The target is an OmpR/PhoB-type domain-containing protein from Bacteria.

Target sequence: MELSPKEFRLLWCLARRAGEIVSRETLLEELWDDTEFVDDNTLTVNVARVRRRLEELGLDGVIETKRGQGYRLNAGWGE

Starting nanobody, numbered sequentially along its chain: QVQLQESGGGLEQAGDSLRLSCAASGLTISNYGMGWFRQAPGKEREFVAYISSSGGASYYTNSVKGRFTISRDNAKNTVYLQMNSLKPEDTAVYYCARAFIVAIFGPGEGADYWGQGTQVTVSS

Modelled complex:
Amino acid sequence: MELSPKEFRLLWCLARRAGEIVSRETLLEELWDDTEFVDDNTLTVNVARVRRRLEELGLDGVIETKRGQGYRLNAGWGE
Amino acid sequence: QVQLQESGGGLEQAGDSLRLSCAASGLTISNYGMGWFRQAPGKEREFVAYISSSGGASYYTNSVKGRFTISRDNAKNTVYLQMNSLKPEDTAVYYCARAFIVAIFGPGEGADYWGQGTQVTVSS
């Protein structure tokens, strides 16, 4: 079971801030440096890929989308 | 200062059960995910089990699924690994760590505050 380096860093960025909304700008800044050309759609695709990988392992609802704000890791969903 | 201390290891026969404990000091584990990892001689450390901070989600490597159970007791600041139906291939040093969910995807990243480990040896 593998994540790509970008996918791993994305999940790591959310996980170390679990419970906090991480803005799209923060995620783009931390995951892609200024030598890489990236747009908002690239982030959305990577989040969807990570979310799908987690779902394949039976881990649903781990990443929440907070529309207009960013993303949040929710490891205790529905508790 | 954060310390995790594993205990409960020993010599067991195949088919036996054993429960490992991981006591934490300097860290309130209820705020964090936790994991068990193991390292057999000459092999890389591998992920065994993960439990979320709430305890509502857990994940196991395939070779232990259905046999091992990770749990937590926040009042005692302790994480457990119940190991049933032990096999010789479970022989390893078992480590406890604070773990983020990324740790289920590979050894080493997304986990820290490693304990010193406890030896589990399973004879046939």

The structures and binding effects described here are all computed predictions, and nothing has been measured.

What happens when the parent sequence, here the starting nanobody, takes A57N and S58P in CDR2 together with F100Y and F105V in CDR3? Predicted binding is reduced, so the parent sequence stays as it is. In the parent, the binder's A57 and S58 have no steady partner, while F100 lies against the target's W12, A15 and R16, and F105 fills a greasy patch formed by the target's M1, L3, L11, L54 and L57. The model finds no reliable placement for the new version, so its contacts cannot be read. Valine is much smaller than phenylalanine and may fill that patch poorly, but four changes arrive together and none can be singled out.

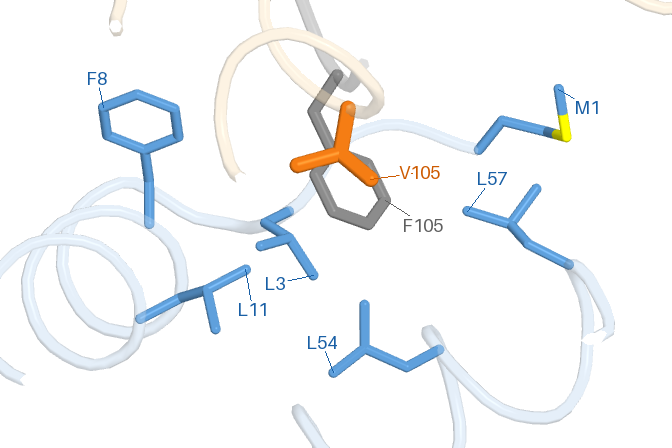
Close-up of F105V, with the old side chain in gray, the new one in orange and the target's M1, L3, F8, L11, L54 and L57 in blue. Throughout, dashed lines are the polar contacts of just the one model drawn; the description keeps to bonds found in a majority of the models.

How does the parent sequence respond to I101P, a single substitution in CDR3? It is predicted to be strongly deleterious, and the parent is kept. The binder's I101 rests on the target's L11 and V62, a nonpolar side chain on nonpolar neighbors. With proline the model no longer settles on a dependable interface. Proline restricts the backbone, so a likely reason is that the loop can no longer take the shape it needs.

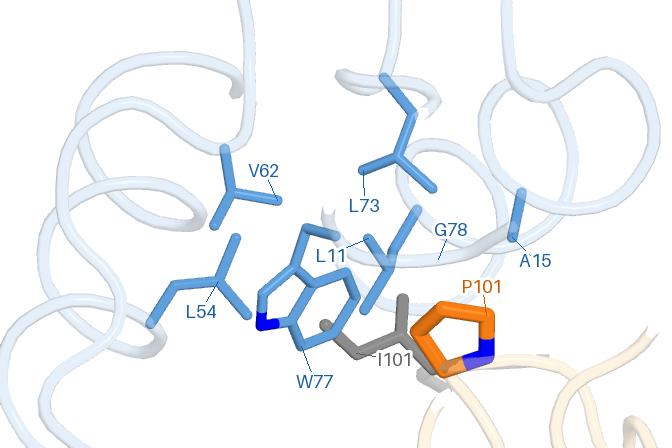
Close-up of I101P, with the target's L11, A15, L54, V62, L73, W77 and G78.

Further along CDR3, what does reversing a charge with E109R do? Predicted binding is reduced, and the substitution is not carried forward. The binder's E109 has only a glancing contact with the target's F8, and the arginine version has no pose firm enough to interpret. So small a contact does not explain the loss, and the cause stays open.

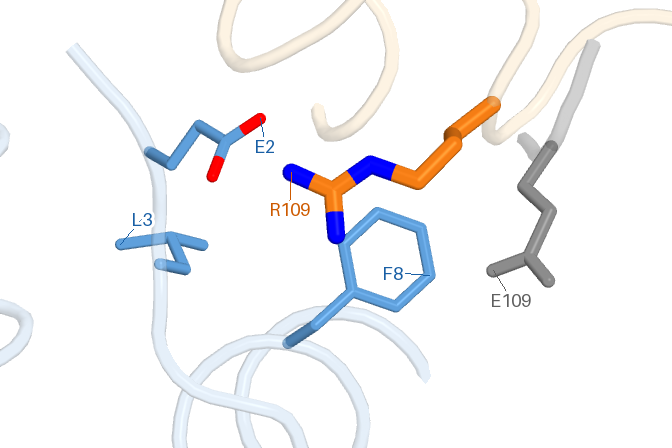
Close-up of E109R, with the target's E2, L3 and F8.

Can histidine stand in for phenylalanine at the binder's position 100, as F100H? The substitution is predicted to be deleterious, and the parent sequence stands. F100 covers the target's W12, A15 and R16. H100 still lies against W12 and its side chain hydrogen-bonds to the backbone of A15, but the packing on A15 and R16 is gone. Elsewhere, the binder's E109 now meets W12, while I101 loses L11 and I104 loses L57. A plausible reading is that the smaller, more polar ring gives up more nonpolar contact than one hydrogen bond returns.

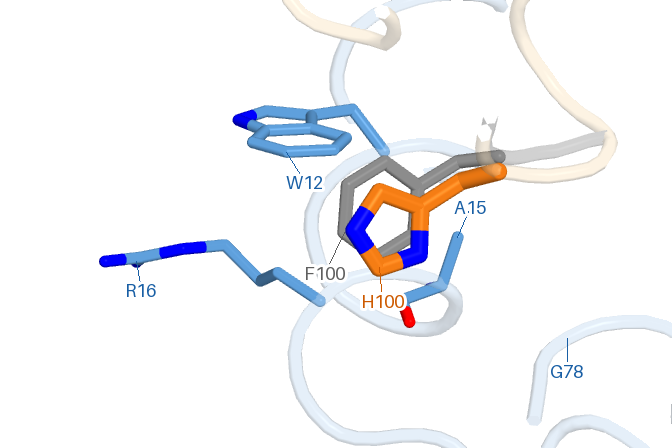
Close-up of F100H, with the target's W12, A15, R16 and G78.

What if F105, also in CDR3, gains just a hydroxyl group, as F105Y? Predicted binding is reduced, and the parent remains unchanged. The binder's F105 sits among the target's M1, L3, L11, L54 and L57, nearly all of them greasy. No trustworthy pose emerges for Y105. The added polar group is probably unwelcome in such nonpolar surroundings, though without a clear pose this remains an inference.

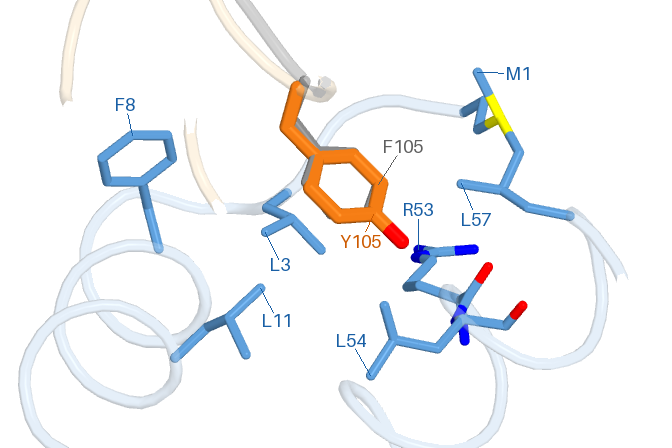
Close-up of F105Y, with the target's M1, L3, F8, L11, R53, L54 and L57.

Now consider a candidate with three CDR2 substitutions, S54G, G55A and A57N, plus F100Y in CDR3: how does it compare? Predicted binding is improved, and this candidate becomes the parent sequence. S54 gives up its packing on the target's E79, and position 55 has no steady partner before or after. N57, where alanine touched nothing lasting, now packs on the target's G76 and W77, and its side chain hydrogen-bonds to the backbone of G76. Y100 keeps F100's contacts with W12, A15 and R16. The binder's S53 also gains a side-chain hydrogen bond to the backbone of G78. The new polar contacts of N57 may well contribute, but the four substitutions are not separated.

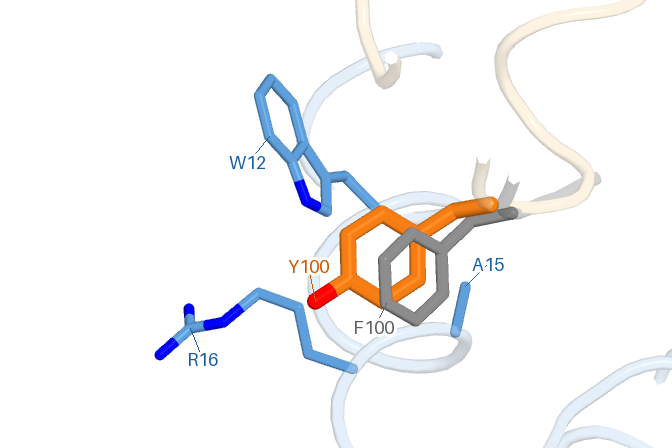
Close-up of F100Y, with the target's W12, A15 and R16.

Does a negative charge in CDR2, introduced by S58D, matter to this new parent? Predicted binding is essentially unchanged, and the substitution is not adopted. Both S58 and D58 only graze the target's W77. A side chain with so little contact probably has little influence here.

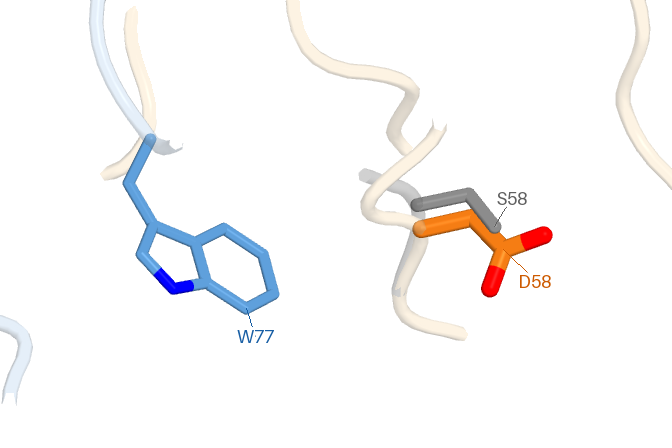
Close-up of S58D, with the target's W77.

How does I101P fare in the updated parent sequence? Once more it is predicted to be deleterious, by a large margin, and it is set aside. I101 of the binder now packs on the target's L73 and W77 rather than on L11 and V62, but its role is still nonpolar. Proline again leaves the model without a dependable pose, which fits the idea that this part of CDR3 does not tolerate a rigid residue.

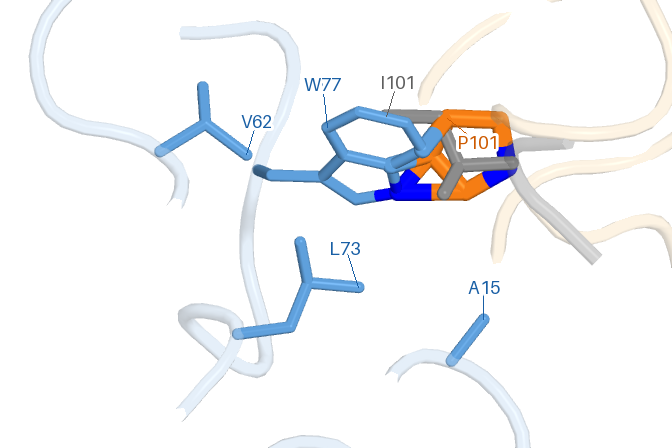
Close-up of I101P in the updated parent, with the target's A15, V62, L73 and W77.

What does the slightly longer polar side chain of S53N do in CDR2? It is predicted to be neutral, and the parent sequence is retained. The backbone of the binder's residue 53 keeps its hydrogen bond with the backbone of the target's G78. S53's side-chain hydrogen bonds to the backbone of G78 and E79 disappear, as does its packing on E79. The binder's A55 picks up G76, while F105 loses the target's R53. The preserved backbone link may be what matters most at this position.

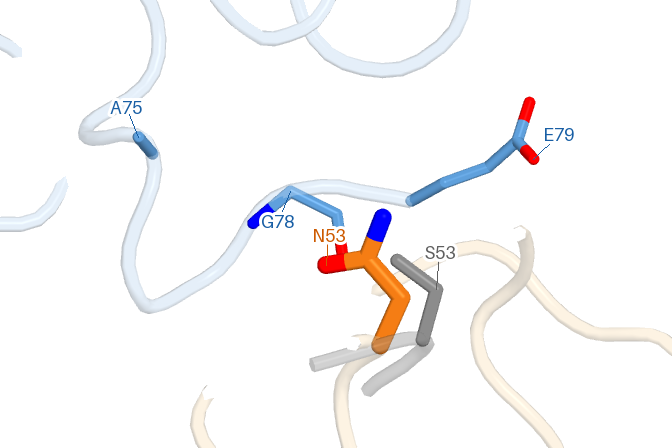
Close-up of S53N, with the target's A75, G78 and E79.

Back at position 101 in CDR3, what follows from a charged side chain, I101E? Predicted binding is greatly reduced, and the parent sequence is kept. Isoleucine packs on the target's L73 and W77; with glutamate, no reliable interface is found. Placing a negative charge against nonpolar partners is a likely cause.

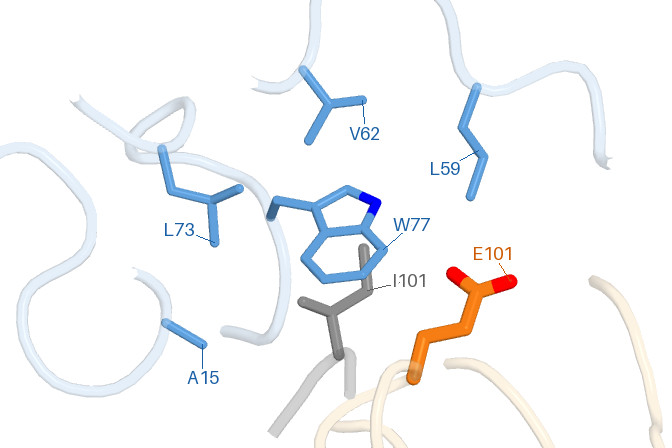
Close-up of I101E, with the target's A15, L59, V62, L73 and W77.

Next door, can V102 become a larger nonpolar residue, as V102L? Predicted binding is about the same, and the parent stays in place. Valine and leucine both pack on the target's F8, L11 and W12. The binder's Y50 and Y59 gain side-chain hydrogen bonds to the backbone of G78 and L57, respectively, yet these bring no predicted advantage. Keeping the same nonpolar contacts is consistent with the neutral result.

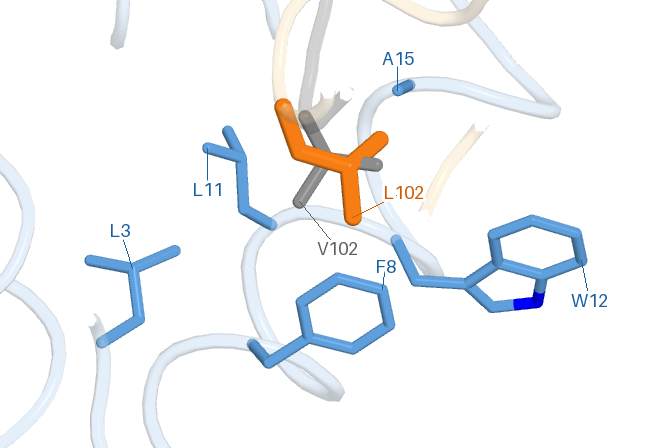
Close-up of V102L, with the target's L3, F8, L11, W12 and A15.

What is the combined effect of Y32W in CDR1 with S52R, N57G and S58D in CDR2? The combination is predicted to be deleterious, so the parent sequence does not change. W32 only brushes the target's E79, just as Y32 does. R52 packs on G76 and W77 and its side chain hydrogen-bonds to the backbone of A75 and G76, which is more than S52 offers. G57, however, loses everything N57 had with G76 and W77, and D58 loses its slight touch on W77. Away from those positions, S53 loses its side-chain hydrogen bond to G78 and F105 loses R53. Removing asparagine's side chain may contribute, but the substitutions come as a group and the blame cannot be assigned.

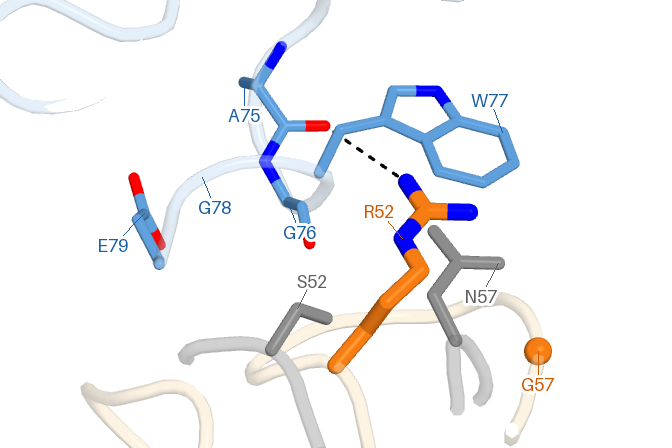
Close-up of S52R and N57G, with the target's A75, G76, W77, G78 and E79.

What if the binder's S52 is instead trimmed to alanine, as S52A? Predicted binding is improved, and S52A joins the parent sequence. The side-chain hydrogen bond to the backbone of G76 goes, but A52 still packs on the target's W77. Around it, Y50's side chain bonds to the backbone of G78, N57's backbone pairs with that of G76, and Y59 packs on W77, while S53 loses its side-chain bond to G78. A small nonpolar residue may simply suit the broad aromatic face of W77 better than serine does.

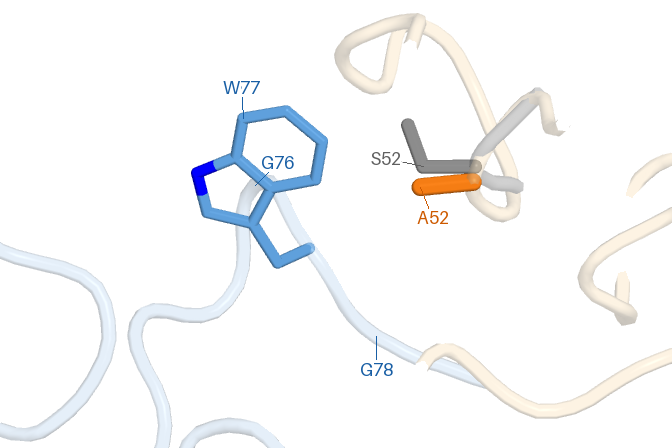
Close-up of S52A, with the target's G76, W77 and G78.

Near the end of CDR3, what does giving G110 a side chain, through G110H, accomplish? The substitution is predicted to be strongly beneficial, and it becomes part of the parent sequence. G110 merely skims the target's F8, whereas H110 packs on both F8 and W12. The binder's R98 also gains a side-chain hydrogen bond to the backbone of E79, while E109 loses F8. An aromatic ring set against two aromatic neighbors is a reasonable explanation.

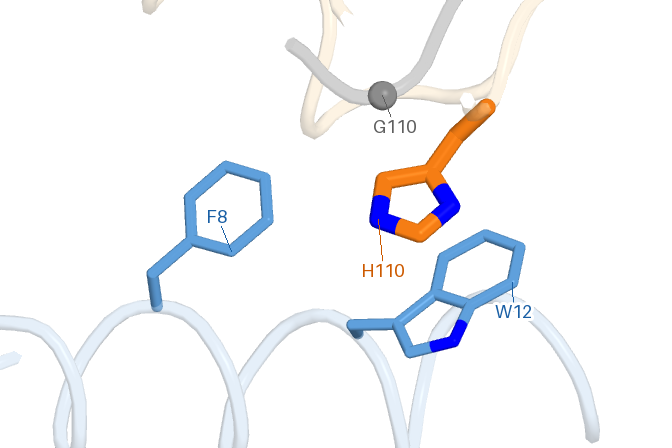
Close-up of G110H, with the target's F8 and W12.

Can CDR1 also take a side chain where it has none, as G33N? Predicted binding is reduced by a large margin, and the parent sequence is unchanged. The backbone of the binder's G33 hydrogen-bonds with that of the target's E79. N33 loses this bond and only lightly touches W77, G78 and E79. Y50 and S53 also lose their hydrogen bonds to G78, and S53 its packing on E79. The added bulk probably disturbs a close backbone contact.

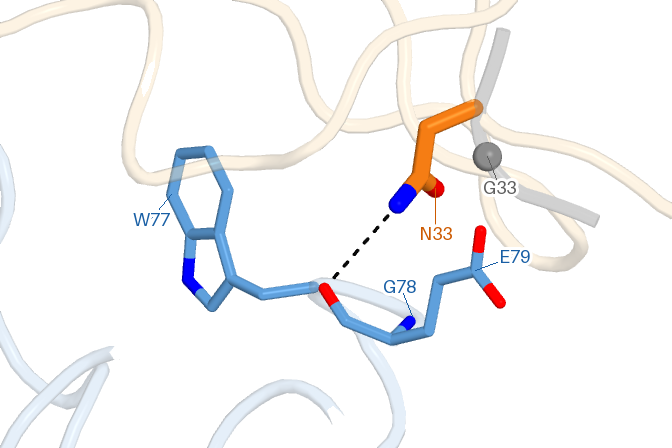
Close-up of G33N, with the target's W77, G78 and E79.

And what does V102I do, adding a single carbon in CDR3? It is predicted to be highly deleterious, and the parent sequence is retained. I102 packs on F8, L11 and W12, exactly the target residues V102 meets; the only listed loss is the neighboring I101's contact with L73. These contacts do not account for so large a drop, and size alone is a poor explanation because the equally large leucine is predicted to be neutral here.

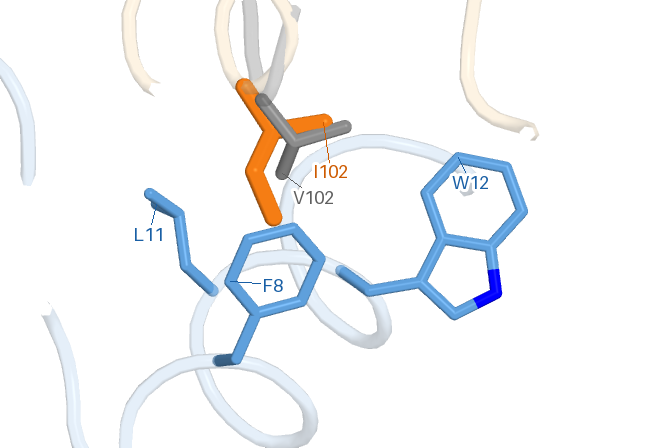
Close-up of V102I, with the target's F8, L11 and W12.

The best design overall is therefore the parent sequence carrying S52A, S54G, G55A, A57N, F100Y and G110H, with predicted binding far better than that of the starting nanobody: QVQLQESGGGLEQAGDSLRLSCAASGLTISNYGMGWFRQAPGKEREFVAYIASGAGNSYYTNSVKGRFTISRDNAKNTVYLQMNSLKPEDTAVYYCARAYIVAIFGPGEHADYWGQGTQVTVSS

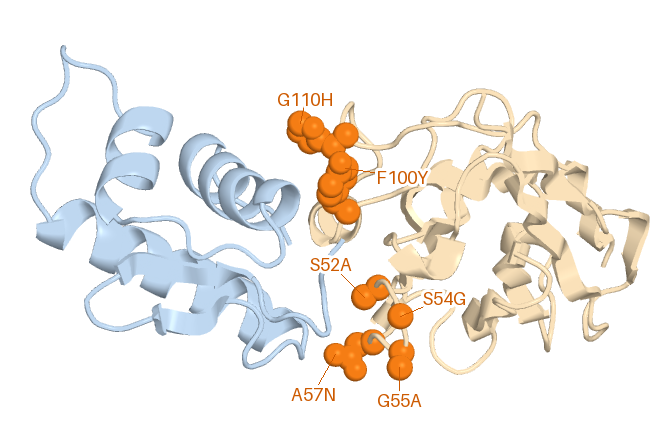
The whole final complex, with the target in pale blue, the binder in pale orange and the side chains that differ from the start as orange spheres.

What, then, does this target want from a binder? The predictions favor a CDR3 that covers its nonpolar surface. Position 101 favors isoleucine over proline or glutamate, and 102 accepts valine or leucine but, for unclear reasons, not isoleucine. Position 105 favors phenylalanine: tyrosine does worse alone, and valine does worse within a group. At 100, a large aromatic ring facing W12, A15 and R16 looks suitable; histidine does worse, and tyrosine appears in both a weaker and a stronger group. Histidine at 110 adds aromatic contact with F8 and W12, while arginine at 109 is best avoided.

The target's tail, G76 to E79, favors close backbone pairing and modest side chains. The predictions support glycine at 33, alanine at 52 against W77, and either serine or asparagine at 53. Asparagine at 57 looks useful, though it is tested only in groups. Position 58 tolerates aspartate and seems to matter little. Whether any of these designs truly binds remains unknown.